# Tuning a minibinder against a MIP18 family-like protein

The target is a MIP18 family-like domain-containing protein from the Parcubacteria group.

Target sequence: MKMKDDIIKALQSVDDPELGIDIYTLGLIYDVQVSEAGDVYVKMTHTTPLCPFGNEITKKVKEAIYQYTRPKSLKIEIVFDPPWKPPKKLREMLGV

Starting binder: SEEHDAAYDSLSNEEAVEYLKARLALAEEFAEEAGAGSPKALRFILRLLRMLFREIRRFLRKRGPRASRRTRRQVRRIYRRARRLYRRVARAQ

A model of the two together, with the target as the first chain:
Amino acid sequence: MKMKDDIIKALQSVDDPELGIDIYTLGLIYDVQVSEAGDVYVKMTHTTPLCPFGNEITKKVKEAIYQYTRPKSLKIEIVFDPPWKPPKKLREMLGV
Amino acid sequence: SEEHDAAYDSLSNEEAVEYLKARLALAEEFAEEAGAGSPKALRFILRLLRMLFREIRRFLRKRGPRASRRTRRQVRRIYRRARRLYRRVARAQ
Repeated sequence: MKMKDDIIKALQSVDDPELGIDIYTLGLIYDVQVSEAGDVYVKMTHTTPLCPFGNEITKKVKEAIYQYTRPKSLKIEIVFDPPWKPPKKLREMLGV
Repeated sequence: SEEHDAAYDSLSNEEAVEYLKARLALAEEFAEEAGAGSPKALRFILRLLRMLFREIRRFLRKRGPRASRRTRRQVRRIYRRARRLYRRVARAQ
């Protein structure tokens, strides 16, 4: 199913306003599941548990997913376990 | 944006202080990992710190008049540490 690829593209279009990097590259997306019926589940986190931009980021994720695809349903779960750490790929991209 | 500001303003003073601490800790972690020789990493760290200064100034403007003396001291301590880090990183550029 190619819907998952379109969802990933949608996530790559959403920037974290604190870091100025898209939330997919930042490693904020922990899981993406798409059922055969088009039910979409996204498990994601924030860079800190008290990030005040969380509602805005979630709103933009919903908007982007609906722009790129036509899910039957969409559930976004925000989790903080495990706590977010900058992924190795992100650190390599930034030269750290 | 108004949504960003409203969400930040809705945190309790204790929550806002913990958020500011977490932001400083992240910048400190990147600075420790970057060392002296990565211009790209240094620019990223300075961006993180400039955003942190914005949030600290907003805290003091909006909450400062009603915040406890202890809370204001905590925020000013965070600010001083962030400024010290900023100067160190800026010199490494």

All structures and binding effects described here are computed predictions rather than laboratory measurements.

## Helix 2 and the loop before it

Problem: What does p.Phe30Ala do in the binder's helix 2?

Solution: The variant ranks far worse than the start, which remains the baseline. Phe30 rests against target Pro86 and Val96, whereas with alanine the binder cannot be placed reliably. A methyl group may be too small to support this hydrophobic patch.

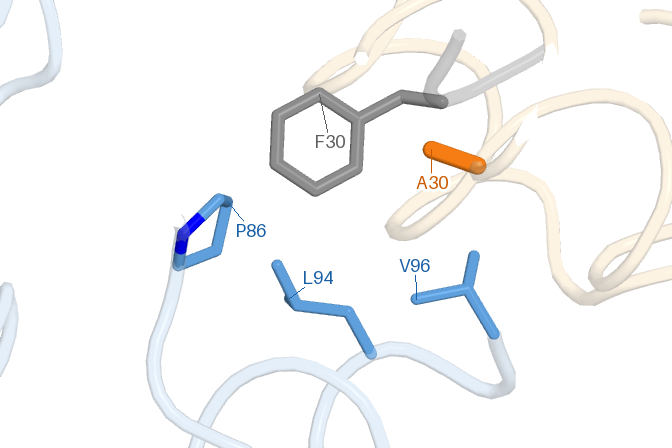
Replacement p.Phe30Ala near target Pro86, Leu94 and Val96, with the old side chain gray, the new one orange and target residues blue. Each close-up shows one of several predicted models, with close polar atoms joined by dashes; only those that persist from model to model count as bonds in the text.

Problem: How does the loop replacement p.Leu11Val fare?

Solution: It comes out ahead in the prediction and becomes the baseline. Leucine only grazes target Leu50, and valine has no lasting contact, so the benefit may be indirect. Elsewhere, binder Glu29 gains a salt bridge to target Arg91, and several hydrogen bonds rearrange.

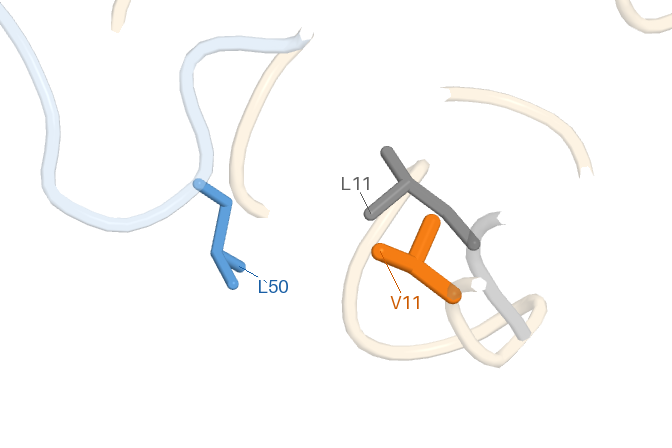
Replacement p.Leu11Val beside target Leu50.

Problem: What happens when helix 2 takes both p.Tyr19Asp and p.Phe30Leu?

Solution: The pair scores above the baseline, and both are carried forward. Tyr19 hydrogen-bonds to target Glu18 and covers Leu50, Cys51 and Pro52; in a shifted pose, the smaller Asp19 hydrogen-bonds to target Thr48 and meets Pro49. Leu30 merely brushes target Arg91 and Val96, giving up the phenylalanine's packing. Neither replacement can be credited alone.

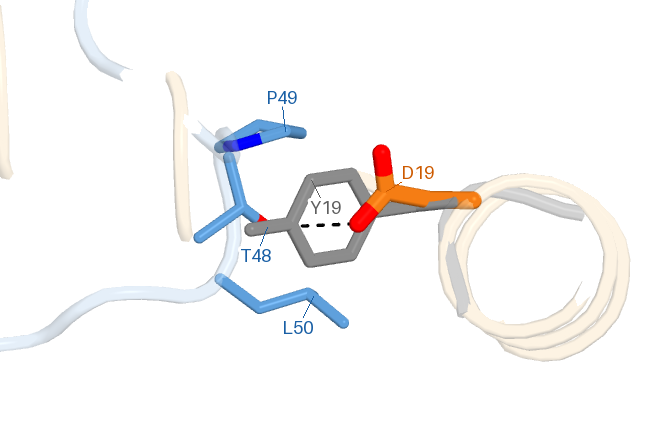
Replacement p.Tyr19Asp near target Thr48, Pro49 and Leu50, with the old binder laid onto the new pose.

## The starts of helices 3 and 1

Problem: How do p.Lys40Phe and p.Ala41Arg perform early in helix 3?

Solution: This variant is a poorer predicted binder and is dropped. Both original residues touch target Leu94. Phe40 adds target Ile21 and Met93, and Arg41 hydrogen-bonds to the Leu94 backbone. However, binder Glu33 loses its salt bridge to target Arg91, which may outweigh those gains.

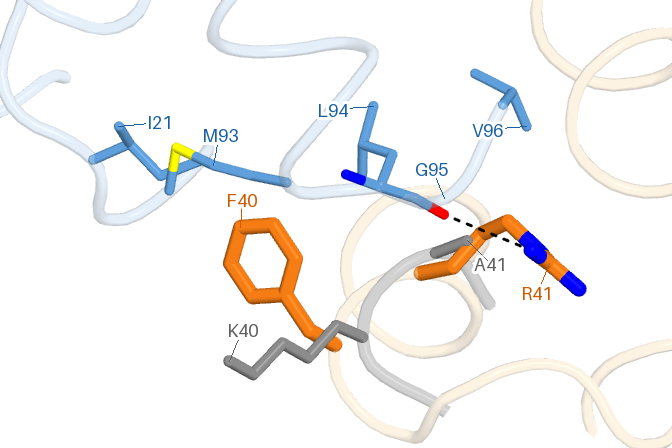
Replacements p.Lys40Phe and p.Ala41Arg near target Ile21, Met93 and Leu94.

Problem: What follows from p.His4Asp in helix 1?

Solution: The variant is predicted to bind more tightly and becomes the baseline. Histidine touches target His46 and Asn55 and hydrogen-bonds to the Cys51 backbone. Aspartate instead bonds to the backbone of target Gly54 and Asn55. These begin a helix, where exposed amide groups plausibly welcome a short, negatively charged side chain.

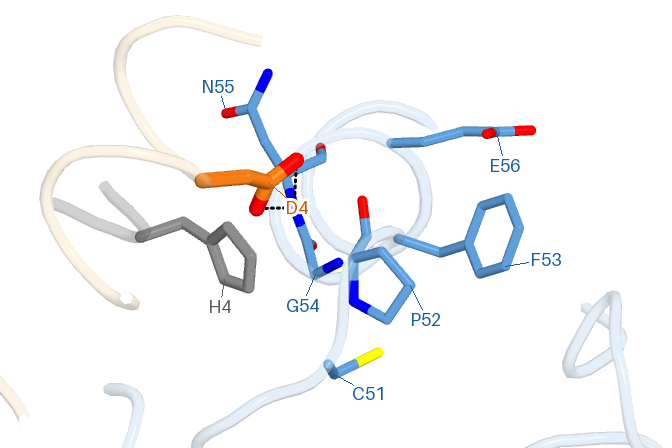
Replacement p.His4Asp beside target Cys51 through Glu56, with the old binder laid onto the new pose.

## Across the central face and its loops

Problem: What does the charge reversal p.Arg23Glu do in helix 2?

Solution: It ranks about level with the baseline and is not kept. Either side chain lies against target Thr48. Binder Asp19 loses its hydrogen bond to that threonine while binder Arg50 gains a salt bridge to target Glu18, perhaps an even trade.

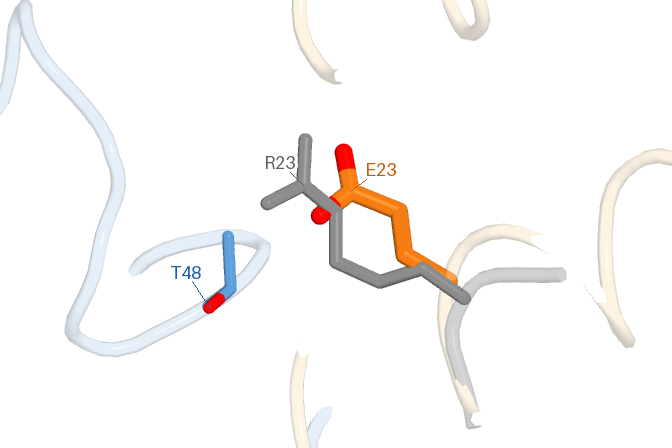
Replacement p.Arg23Glu beside target Thr48.

Problem: What about p.Val11Trp in the loop with p.Arg23Leu in helix 2?

Solution: Together they score below the baseline, which stands. Trp11 adds target Pro49 to valine's contact with Leu50, and Leu23 still meets target Thr48. Binder Ala16, Asp19 and Met51 each lose packing, so the bulky indole may disturb the fit, though its effect is not isolated.

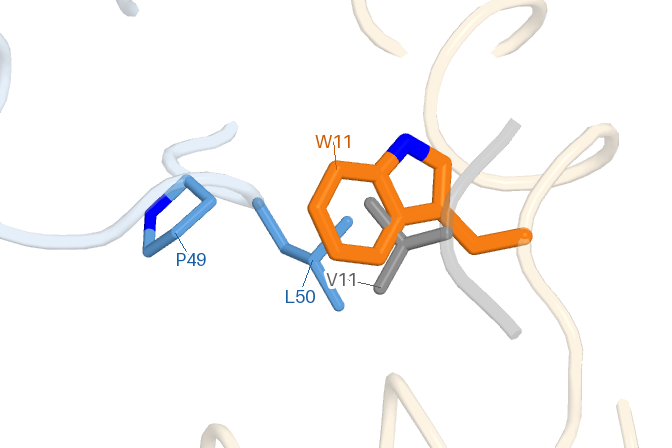
Replacement p.Val11Trp beside target Pro49 and Leu50.

Problem: How does the binder respond to p.Glu29Phe in helix 2 plus p.Met51Glu in helix 3?

Solution: It falls far behind in the prediction, with no dependable bound arrangement. In the baseline, Glu29 pairs with target Arg91, and Met51 lies against target Glu18 and Leu19. Phenylalanine cannot form that salt bridge, and Glu51 could repel Glu18; either or both may be responsible.

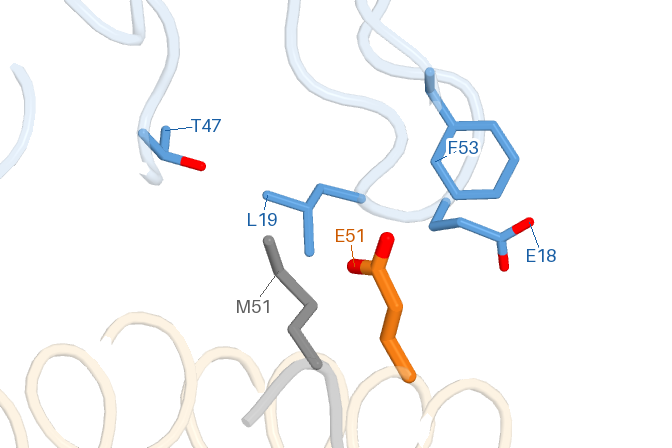
Replacement p.Met51Glu near target Glu18, Leu19, Thr47 and Phe53.

Problem: What is the effect of p.Ser38Ala, in the loop before helix 3?

Solution: Predicted binding is essentially unchanged, and serine stays. Both residues only skim target Leu94 and Gly95, suggesting that the hydroxyl contributes little.

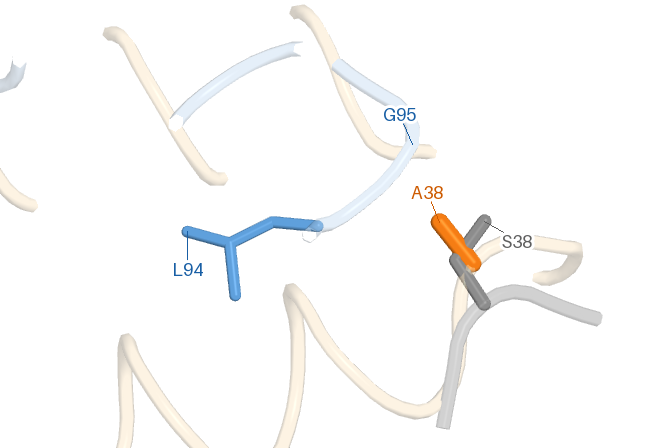
Replacement p.Ser38Ala beside target Leu94 and Gly95.

Problem: How does an aromatic ring fare in helix 2, with p.Arg23Phe?

Solution: The variant ranks worse, so arginine remains. The ring keeps the contact with target Thr48 and adds Thr47, but binder Asp19 loses its hydrogen bond and binder Glu29 its salt bridge. Since p.Arg23Glu sheds the same hydrogen bond at no net cost, that loss alone seems an insufficient explanation.

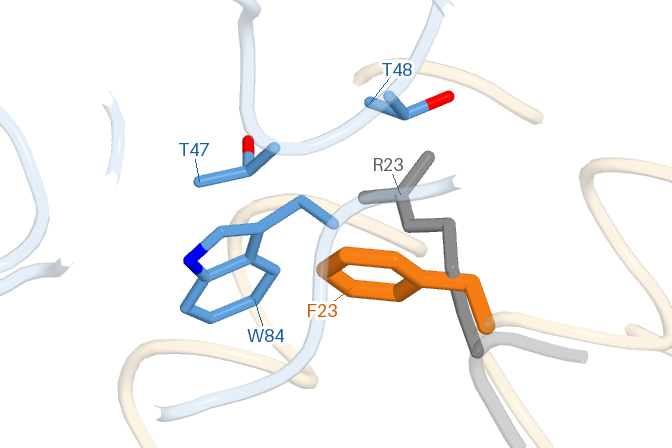
Replacement p.Arg23Phe near target Thr47, Thr48 and Trp84.

Problem: What comes of p.Ala34Val, just after helix 2, with p.Arg63Met in helix 3?

Solution: The variant is predicted to bind more weakly and is set aside. Val34 firms up alanine's faint contact with target Val96, while Met63 loses arginine's faint contact with target Leu50. Binder Asp4 also lets go of target Asn55, and binder Glu33 of Val96, so the cost may arise away from the replacements.

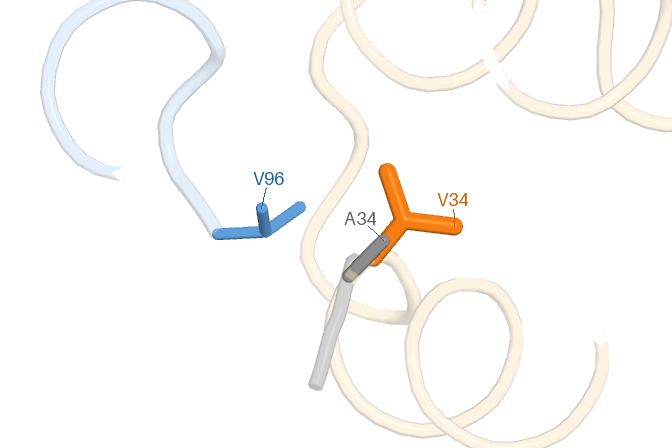
Replacement p.Ala34Val beside target Val96.

Problem: What does p.Phe44Val do in helix 3?

Solution: It scores far below the baseline. Phe44 nestles among target Leu19, Ile21, Leu26, Leu90 and Leu94, of which valine reaches only Leu94. Valine is also hydrophobic, so the ring's size and reach probably matter for filling this pocket.

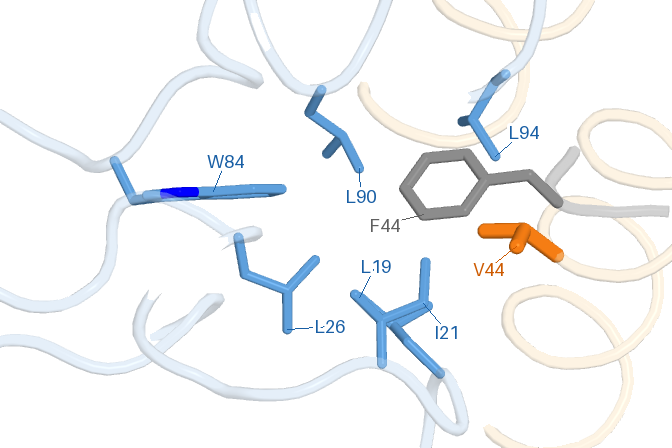
Replacement p.Phe44Val among target Leu19, Ile21, Leu26, Trp84, Leu90 and Leu94.

## Polar side chains around the interface

Problem: How do p.Ser1Ala at the binder's N terminus and p.Asp4Gln in helix 1 compare with the baseline?

Solution: They come out behind in the prediction and are not kept. Ala1 loses serine's marginal contact with target Asn55. Gln4 hydrogen-bonds to Asn55 and touches target Pro52, but lacks aspartate's bond to the Gly54 backbone. A longer, neutral side chain may cap the target helix less well, although the paired replacement leaves this uncertain.

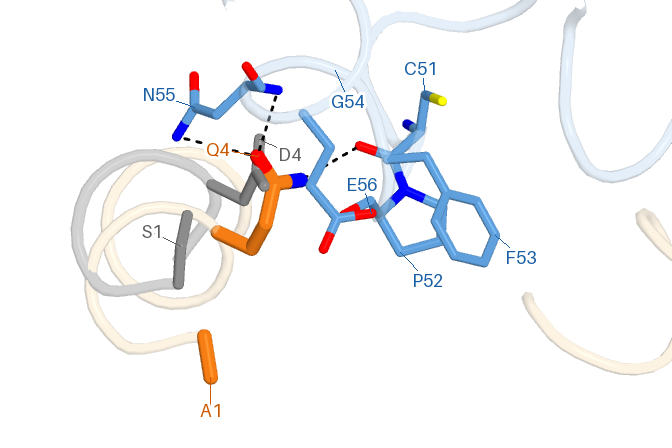
Replacements p.Asp4Gln and p.Ser1Ala near target Cys51 through Glu56.

Problem: What happens with p.Arg47Ala in helix 3?

Solution: The variant roughly ties with the baseline, which is retained. Arginine hydrogen-bonds to the backbone of target Glu18 and leans on Leu19, while alanine hardly reaches either. Those contacts may be dispensable, or offset by a new bond from binder Ser38 to the target Leu94 backbone.

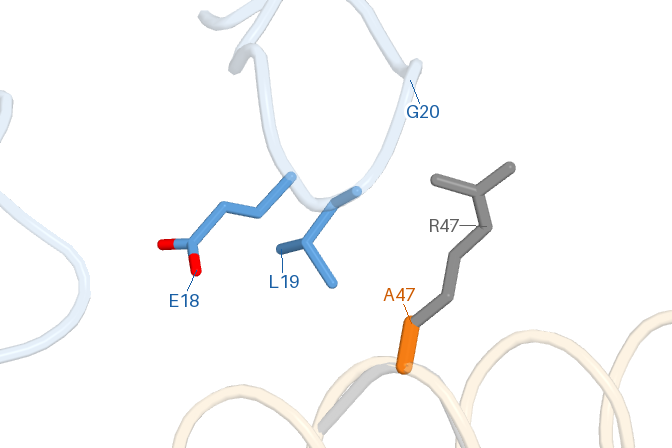
Replacement p.Arg47Ala near target Glu18, Leu19 and Gly20.

Problem: What does p.Arg63Met in helix 3 do alone?

Solution: It gives a poorer predicted binder, so arginine stays. The glancing contact with target Leu50 disappears, and binder Asp4 again separates from target Asn55. This replacement could therefore account for the earlier result with p.Ala34Val, but its local contacts do not explain the effect.

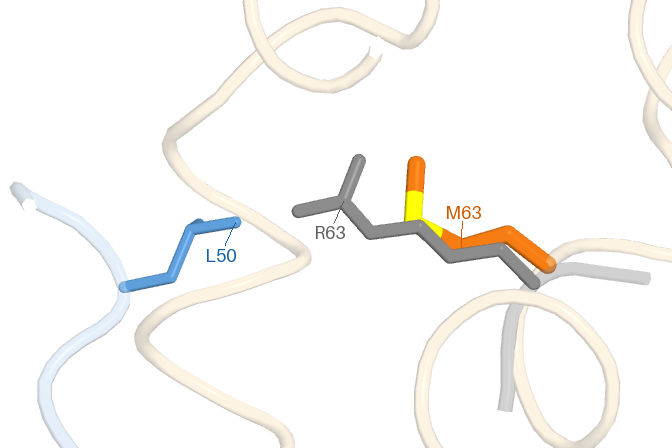
Replacement p.Arg63Met beside target Leu50.

Problem: Where does p.Asp19Leu in helix 2 with p.Arg58Thr in helix 3 rank?

Solution: It ranks about the same as the baseline, and neither replacement is adopted. The new leucine keeps aspartate's contacts with target Pro49 and Leu50 but cannot hydrogen-bond to Thr48. Thr58 loses only light contact with target Leu50 and Pro52. Binder Leu20 now meets Leu50 and binder Arg23 bonds to target Thr47, possibly compensating.

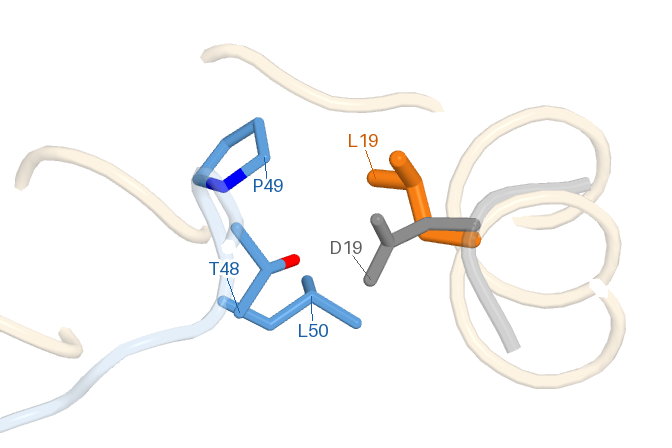
Replacement p.Asp19Leu near target Thr48, Pro49 and Leu50.

## The whole interface

The best design of the series carries p.His4Asp, p.Leu11Val, p.Tyr19Asp and p.Phe30Leu. It ranks far better than the start, and its interface is modelled with confidence.

Final binder: SEEDDAAYDSVSNEEAVEDLKARLALAEELAEEAGAGSPKALRFILRLLRMLFREIRRFLRKRGPRASRRTRRQVRRIYRRARRLYRRVARAQ

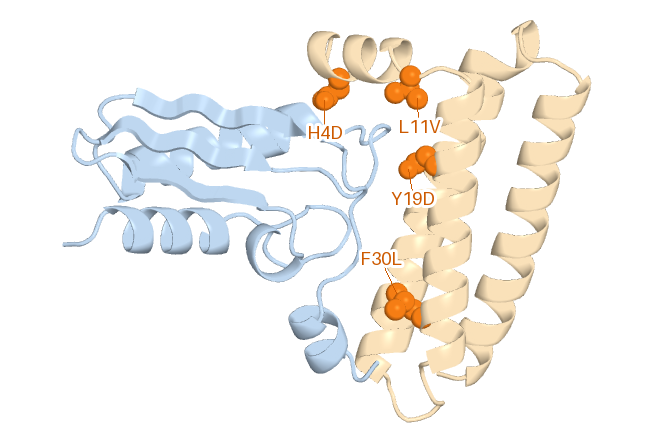
The final complex, with the target pale blue, the binder pale orange and side chains that differ from the start as orange spheres.

The predictions favor a large hydrophobic side chain at binder position 44, where phenylalanine fills the pocket around target Leu19, Ile21 and Leu94. They also favor aspartate at position 4, facing the backbone of target Gly54 and Asn55. Binder Glu29 and Glu33 complement target Arg91, and binder Met51 covers target Glu18 and Leu19, though none is tested alone.

Along target Thr48 to Leu50, the better-ranked variants carry valine at binder position 11, aspartate or leucine at 19, and arginine or glutamate at 23. Position 30 accepts leucine alongside Asp19, positions 38 and 47 tolerate alanine, and position 63 prefers arginine to methionine.

The predictions argue against alanine at 30, valine at 44, phenylalanine at 23, and Phe29 combined with Glu51. Added bulk at 40 and 41 together is also disfavored, even though it touches more of the target.